A patch of aliphatic side chains set among small hydroxyl groups and bordered by charges poses a mixed problem: a partner must cover the hydrocarbon while accommodating the polar groups around it. Such is the largely helical site on a STAS domain-containing protein from unclassified Acidobacteriota, approached here with a 92-residue minibinder.

Target sequence: MTLQERLIEDVALIHISGRVTVNEGADVLGDRLRQLVEEGRTKLVLGFGDVPYVDSTALSVLLRARATLARRGGALKLLHVRGHVRELLEVTQLLRVFEAFDSDAEAVASFASPS

Starting binder: DEEDKLIRELLKLLIAFFKLIRKVEKDGDGSEEIPKLIKEFVRSRIRFRRFVAKETGKDDDEEDKKFIKEIKKSLKKLLRKLEKIAKKKKKK

Co-folded model of the target and the binder:
Amino acid sequence: MTLQERLIEDVALIHISGRVTVNEGADVLGDRLRQLVEEGRTKLVLGFGDVPYVDSTALSVLLRARATLARRGGALKLLHVRGHVRELLEVTQLLRVFEAFDSDAEAVASFASPS
Amino acid sequence: DEEDKLIRELLKLLIAFFKLIRKVEKDGDGSEEIPKLIKEFVRSRIRFRRFVAKETGKDDDEEDKKFIKEIKKSLKKLLRKLEKIAKKKKKK
């Protein structure tokens, strides 16, 4: 699993490539998200376009990051949620917990309006 | 930290139940118990989603952990029942 990060304004976009599971990537992703929050980031977008598979550990990492960002007045948003990743979020009823987008521009713009 | 572990374990149970029910439906006719188990599974995951949607990190940790433990216990019972059904069908 690899991460590619870019900054658009004050929004950190993290594109994930590969599997995110207890054995290969969930810990790395979790550690990086924690680091970004510690550095003062409050607006994060996770791109799943190249993620073929996630497990329960990956989902718990997302929930932890969401809760931490919410406490700091920020948010964790999702991008390109499809295939198996979408199925697991639906099965666990978590797709309604996150805002999910199909384009980078829409995800970034969503932070500009108070909701 | 203990709350995170409980949530991870609950998510694991939700996913395990879903995978097993798909396998049981694919492998043969369901018993009358299968629809009842699915209804209870759906109820449990909706309860979990509502909990997560309310979570902002300001809630009382002991009550949150108790709530998660109750859902987890219910899901474990559902999974055991489904596993028994799956074993009986394989032996036939």
């Amino acid at each position: 699993m690899t991460l590619q990060e870019r900054l658009i304004e004050d929004v950190a976009l993290i594109h994930i490539s590969g599997r995110v599971t207890v054995n290969e990537g969930a810990d790395v992703l979790g550690d990086r998200l924690r680091q970004l929050v510690e550095e003062g980031r409050t607006k994060l977008v996770l791109g799943f376009g190249d993620v073929p598979y996630v497990d329960s550990t990956a989902l718990s990492v997302l929930l932890r990051a969401r809760a931490t960002l919410a406490r700091r007045g920020g948010a964790l948003k999702l991008l390109h949620v499809r295939g198996h990743v979408r199925e697991l979020l639906e099965v666990t009823q978590l797709l309604r917990v996150f805002e999910a987008f199909d384009s980078d521009a829409e995800a970034v713009a969503s932070f500009a309006s108070p909701s | 930290d203990e709350e995170d572990k409980l949530i991870r374990e609950l998510l694991k149970l939700l996913i395990a139940f879903f995978k097993l029910i798909r396998k049981v439906e694919k492998d043969g006719d369901g018993s009358e118990e299968i629809p009842k188990l699915i209804k209870e599974f759906v109820r449990s995951r909706i309860r979990f989603r509502r909990f997560v949607a309310k979570e902002t990190g300001k809630d009382d940790d002991e009550e949150d952990k108790k709530f998660i433990k109750e859902i987890k216990k219910s899901l474990k019972k559902l999974l055991r029942k489904l596993e028994k059904i799956a074993k009986k069908k394989k032996k036939k």

Every structure and binding outcome described here is predicted, and none is measured.

At the outset, the binder's first helix lays Leu11, Leu14, Ile15 and Phe18 across a target surface that includes Leu59, Leu88, Val91 and Thr92. On either side, binder Asp4 and Arg22 form salt bridges with target Arg64 and Glu87. The second helix brings Phe48 and Val52 against target Leu94, and Arg45 and Arg49 against target Gln93. Each design makes substitutions in the template, the best binder so far, and is compared with it.

Once Ile15Asn+Gly57Val is made, the binder is predicted to grip the target far more loosely than the template does. Binder Ile15 rests against target Ser56 and Leu88, while Gly57, in a loop, has no lasting contact. The variant cannot be placed reliably. An amide is plausibly a poor neighbour for leucine, although valine may also strain the loop.

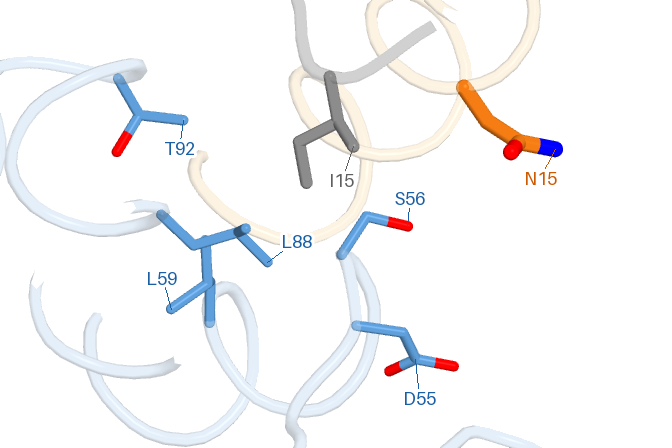
Ile15Asn, overlaid on the template's pose near target Ser56 and Leu88, with the old side chain gray, the new one orange and target residues blue. These views use one predicted model apiece and draw its polar contacts as dashes; the text follows the consensus of the predictions, so the two can differ.

Ile15Lys+Arg22Leu behaves in the prediction as a severely compromised binder. No dependable binding mode emerges. Lysine brings a charge to where isoleucine meets target Leu88, and leucine cannot keep the salt bridge with target Glu87. Either change could account for the loss.

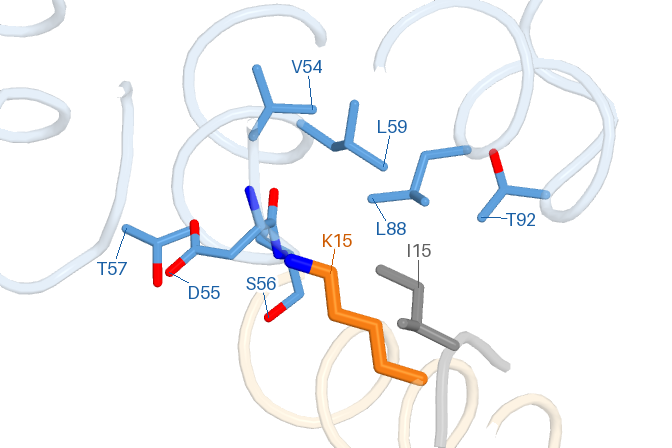
Ile15Lys, overlaid on the template's pose beside target Ser56, Leu59 and Leu88.

For Leu11Trp+Leu14Val, computed affinity declines steeply from the template. Binder Leu11 nestles among target Ser56, Leu59, Ser60 and Thr92, and Leu14 leans on the same threonine. The new contacts are uncertain, but an indole may be too large for the first space, while valine is shorter than leucine and less suited to a helix.

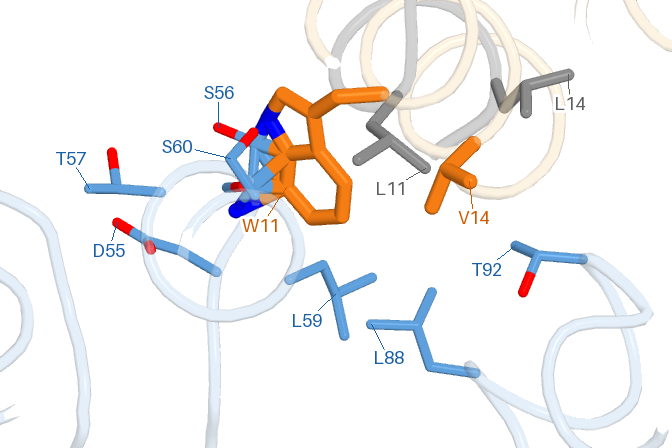
Leu11Trp+Leu14Val, with target Ser56, Leu59, Ser60 and Thr92.

Glu55Met+Lys89Thr leads to a large gain in predicted affinity. In the binder's loop, Glu55 has no regular partner, whereas Met55 lies against target Ala67. Binder Glu3 also acquires a salt bridge with target Arg64. Position 89, in the third helix, makes no persistent contact before or after, so added nonpolar coverage by methionine is a reasonable explanation, though it is not tested alone. This design becomes the template.

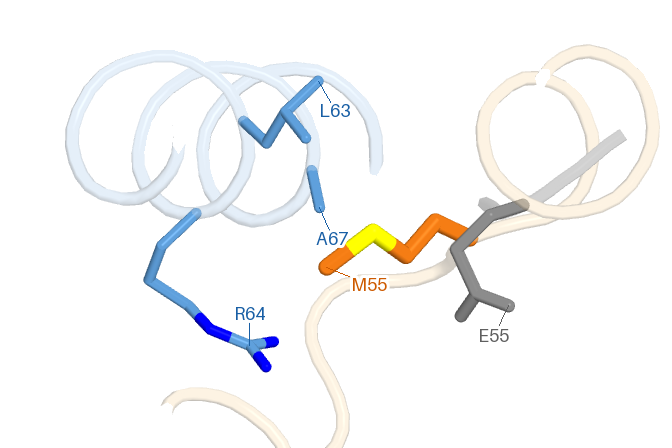
Glu55Met, with target Leu63, Arg64 and Ala67.

Consider Leu11Asp+Leu14Phe. It is expected to hurt binding badly, and the binder finds no settled position. Burying a carboxylate where leucine meets target Leu59 would mean stripping its water without supplying a countercharge. Phenylalanine may additionally crowd target Thr92.

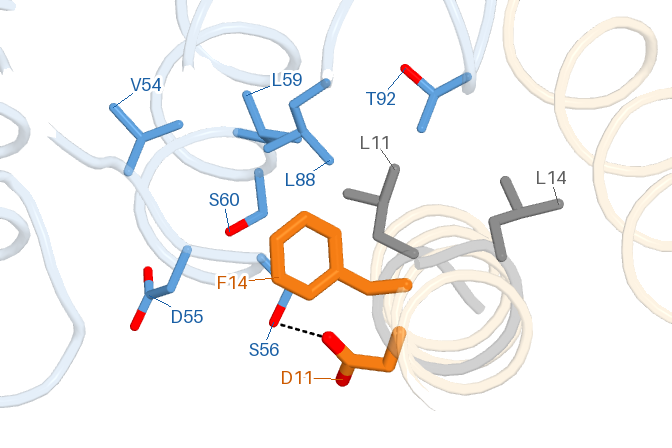
Leu11Asp+Leu14Phe, with target Ser56, Leu59, Ser60 and Thr92.

With Phe18Met+Thr56Tyr, the modelled grip is looser than the template's. Binder Thr56 only grazes target Ala67 and Arg71, while tyrosine lies against Ala70 and Arg71 and makes a backbone hydrogen bond to the latter. However, binder Met18 keeps only target Val91, where phenylalanine also covers Glu87. Binder Arg22 now rests on that glutamate, but Arg45 loses its packing, and Arg49 its hydrogen bond, with target Gln93. The losses appear to outweigh the gains.

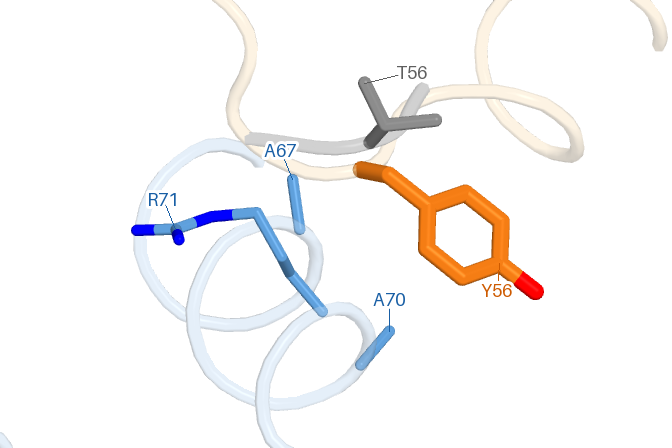
Thr56Tyr, with target Ala67, Ala70 and Arg71.

For Val52Ala+Thr56Met, computed affinity improves on the template. Binder Ala52 gives up valine's contact with target Leu94 but retains Leu63, Val97 and a backbone hydrogen bond to Arg66, to which the backbone of binder Ala53 now also bonds. Binder Met56 reaches target Ala70 and adds a backbone hydrogen bond to Arg71. The smaller residue may let the helix settle while methionine extends the covered surface, but their contributions cannot be separated. Both are carried forward into the template.

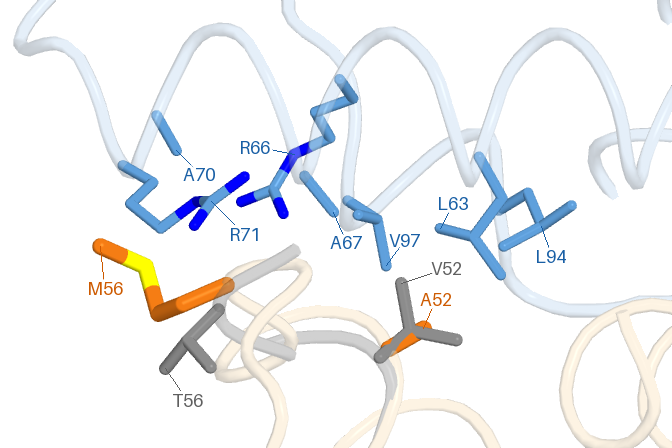
Val52Ala+Thr56Met, with target Leu63, Arg66, Ala70, Arg71 and Val97.

Leu14Ile+Phe18His brings a large loss in predicted affinity. The template's contacts with target Thr92, Glu87 and Val91 give way to an ill-defined complex. Histidine offers target Val91 a smaller, more polar ring, and isoleucine branches closer to the backbone than leucine, so either may spoil the fit.

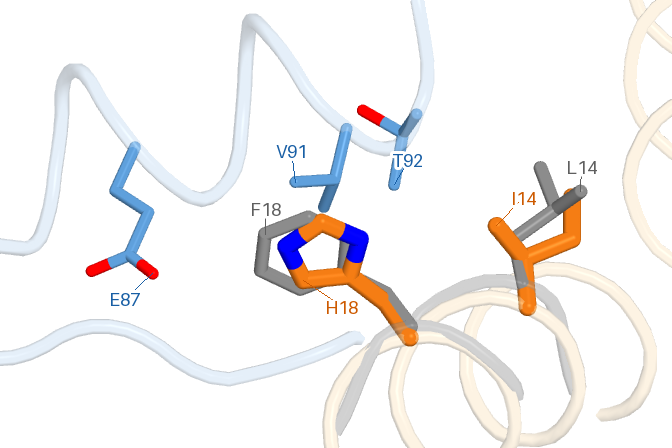
Leu14Ile+Phe18His, with target Glu87, Val91 and Thr92.

Take Leu11Ser+Ala52Asn. It greatly weakens predicted binding, and the binder adopts a different pose. Its Ser11 hydrogen-bonds to target Ser60 and its Asn52 to target Arg66, but the former packing against target Leu59, Leu63 and Val97 disappears from these positions. Hydrogen bonds that water could equally supply are probably poor compensation for buried hydrocarbon.

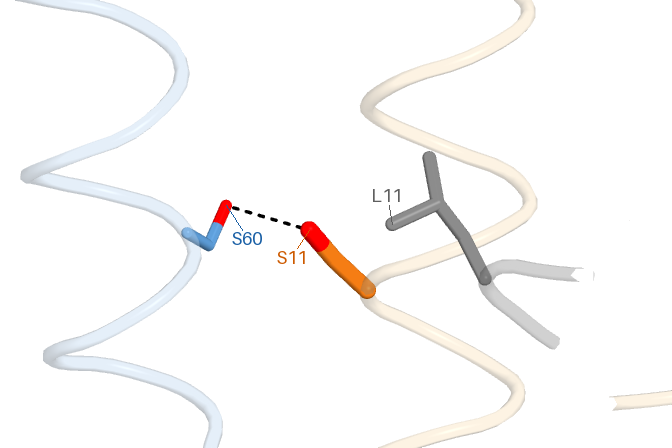
Leu11Ser beside target Ser60, with the template overlaid on the new pose.

Once Phe18His+Arg45Ala is made, the binder is expected to hold the target far less tightly. Its His18 no longer engages target Glu87 or Val91. Binder Arg45 donates a hydrogen bond to the backbone of target Val91, which alanine cannot do, and Ala45 merely brushes target Gln93. The pose shifts, and binder Glu3, Phe48 and Arg49 lose interactions too, suggesting that one or both substituted positions help seat the whole interface.

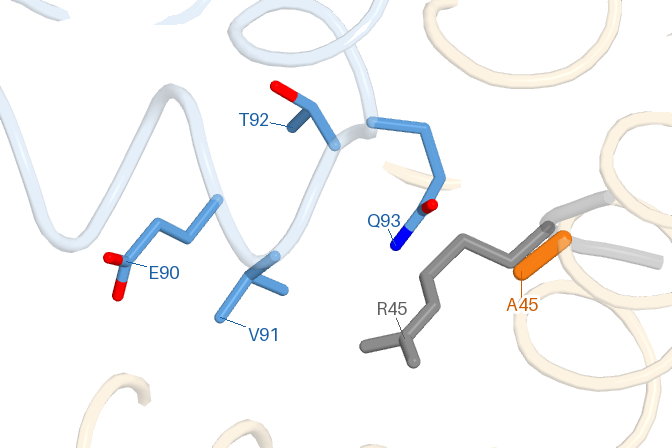
Arg45Ala, with target Glu90, Val91, Thr92 and Gln93.

Phe41Glu+Phe48Tyr is modelled as a much poorer binder, with no trustworthy placement. In the template, Phe48 sits against target Leu63 and Leu94, which offer a tyrosine hydroxyl no side-chain partner. Binder Phe41 only skims target Val91, so a charge there might act partly by disturbing the binder's own fold.

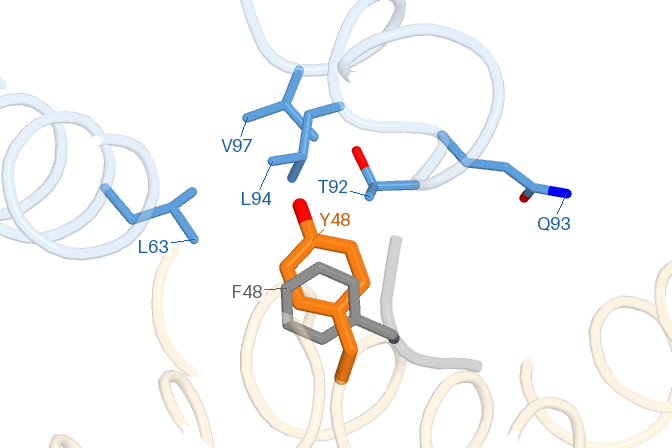
Phe48Tyr, with target Leu63, Leu94 and Val97.

The predicted affinity of Leu14Ile+Gly57Asn falls far below the template's. Binder Leu14 normally meets target Thr92, and Gly57 now lies at the fringe of target Arg64, Ala67 and Arg71. The variant's contacts are unresolved. The recurrence of Ile14 in a large loss suggests that shape matters there, although the loop may also need glycine's flexibility.

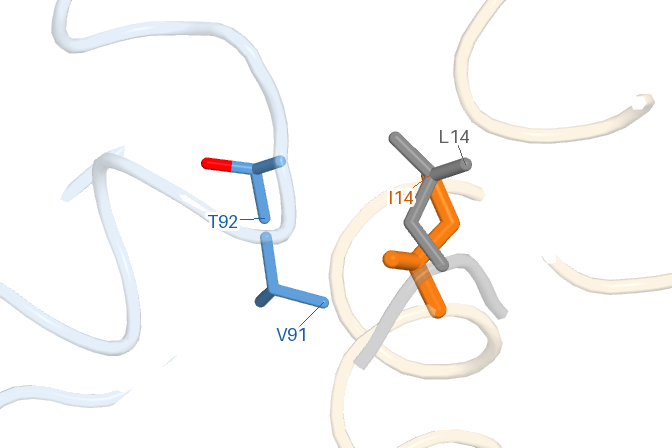
Leu14Ile, with target Val91 and Thr92.

Phe18Leu+Ala52Gln yields a heavy loss of computed affinity and no well-defined complex. Leucine lacks the flat face that binder Phe18 presents to target Glu87 and Val91. Glutamine puts a long polar group where alanine fits against target Leu63 and Val97. Both are plausible causes.

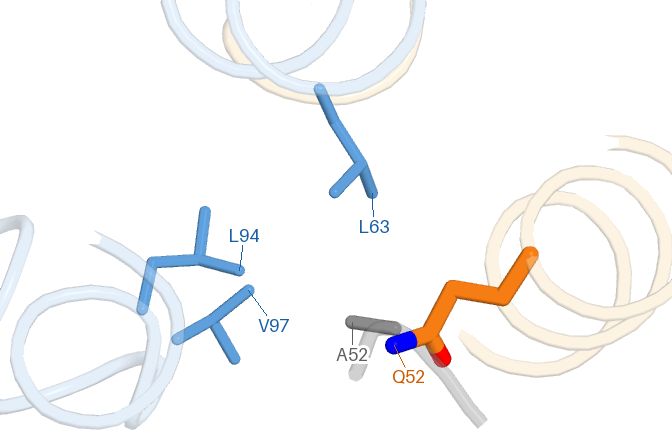
Ala52Gln, overlaid on the template's pose near target Leu63, Leu94 and Val97.

Now consider Glu3Arg+Leu11Phe. It is predicted to impair binding severely. Reversing the charge at binder position 3 removes the salt bridge with target Arg64. Binder Phe11 keeps leucine's partners and adds target Leu94, and binder Ile7 reaches target Leu63. Yet binder Phe48 loses both those leucines, and Ala52 loses target Val97. The larger ring seems to gain its contact at the second helix's expense.

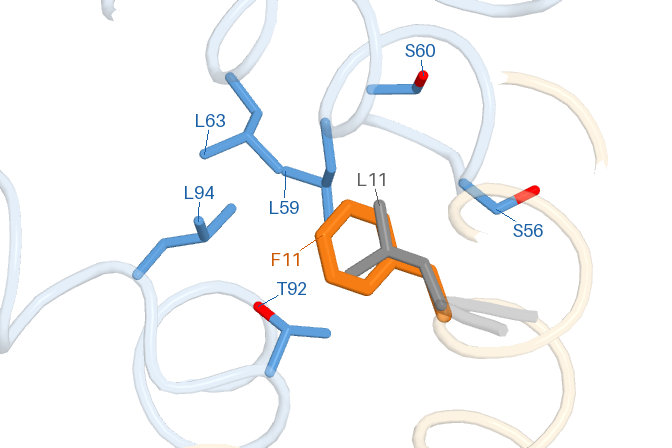
Leu11Phe, with target Leu59, Leu63, Thr92 and Leu94.

With Leu14Met+Phe41Leu in place, the expected grip is looser than the template's. Binder Met14 still meets target Thr92, and Arg45 gains a hydrogen bond to the backbone of target Glu90. However, binder Leu41 loses the light touch on target Val91, and Phe48 leaves target Leu63. Even conservative substitutions can apparently disturb neighbouring packing.

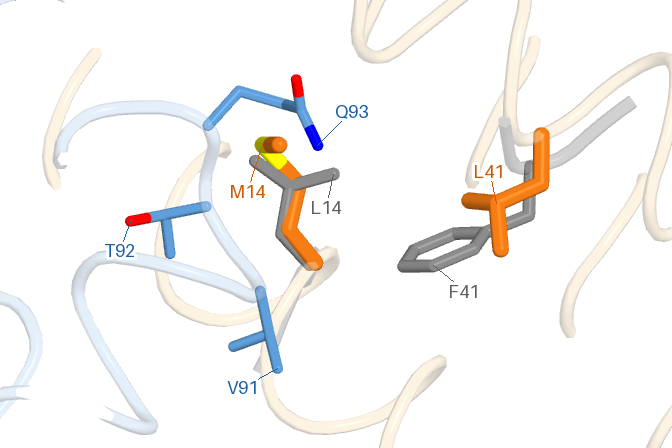
Leu14Met+Phe41Leu, with target Val91, Thr92 and Gln93.

Arg45Lys+Phe48Ser behaves as a greatly weakened binder in the prediction, and its orientation is uncertain. Serine is probably too small and polar to replace phenylalanine against target Leu63 and Leu94. Lysine preserves arginine's charge but may not reproduce its hydrogen bond to the backbone of target Val91.

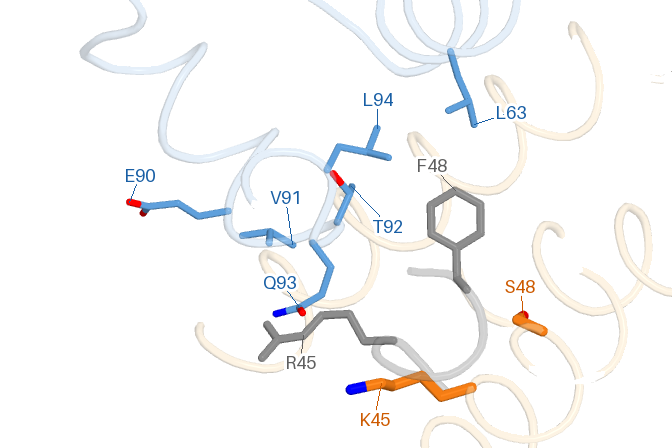
Arg45Lys+Phe48Ser, overlaid on the template's pose near target Leu63, Val91, Gln93 and Leu94.

The best design overall is Val52Ala+Glu55Met+Thr56Met+Lys89Thr, which is predicted to bind far better than the starting binder, through a confidently modelled interface.

Its sequence: DEEDKLIRELLKLLIAFFKLIRKVEKDGDGSEEIPKLIKEFVRSRIRFRRFAAKMMGKDDDEEDKKFIKEIKKSLKKLLRKLEKIAKKTKKK

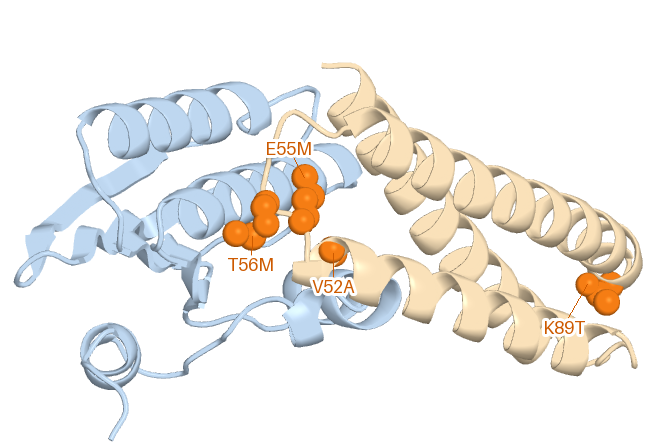
The whole final complex, with the target pale blue, the binder pale orange and the substituted side chains as orange spheres.

The predictions favor a closely fitted nonpolar centre. On the binder's first helix, this means leucine at 11 against target Leu59, leucine at 14 against Thr92, isoleucine at 15 against Leu88 and phenylalanine at 18 against Val91. On the second, it means phenylalanine at 48 over target Leu63 and Leu94, and a small nonpolar residue at 52, where the backbone bonds to target Arg66. Methionines at binder positions 55 and 56 extend the coverage to target Ala67 and Ala70.

At the rim, the favored binder pairs Glu3 and Asp4 with target Arg64 and Arg22 with target Glu87, while its Arg45 and Arg49 hydrogen-bond to the target's Val91 backbone and Gln93. Since all substitutions come in pairs, these individual preferences remain inferences. Taken together, the predictions disfavor charged or polar groups in the centre, extra bulk at binder position 11, altered branching at 14, replacement of phenylalanine at 18 or 48, and removal of the rim's polar partners.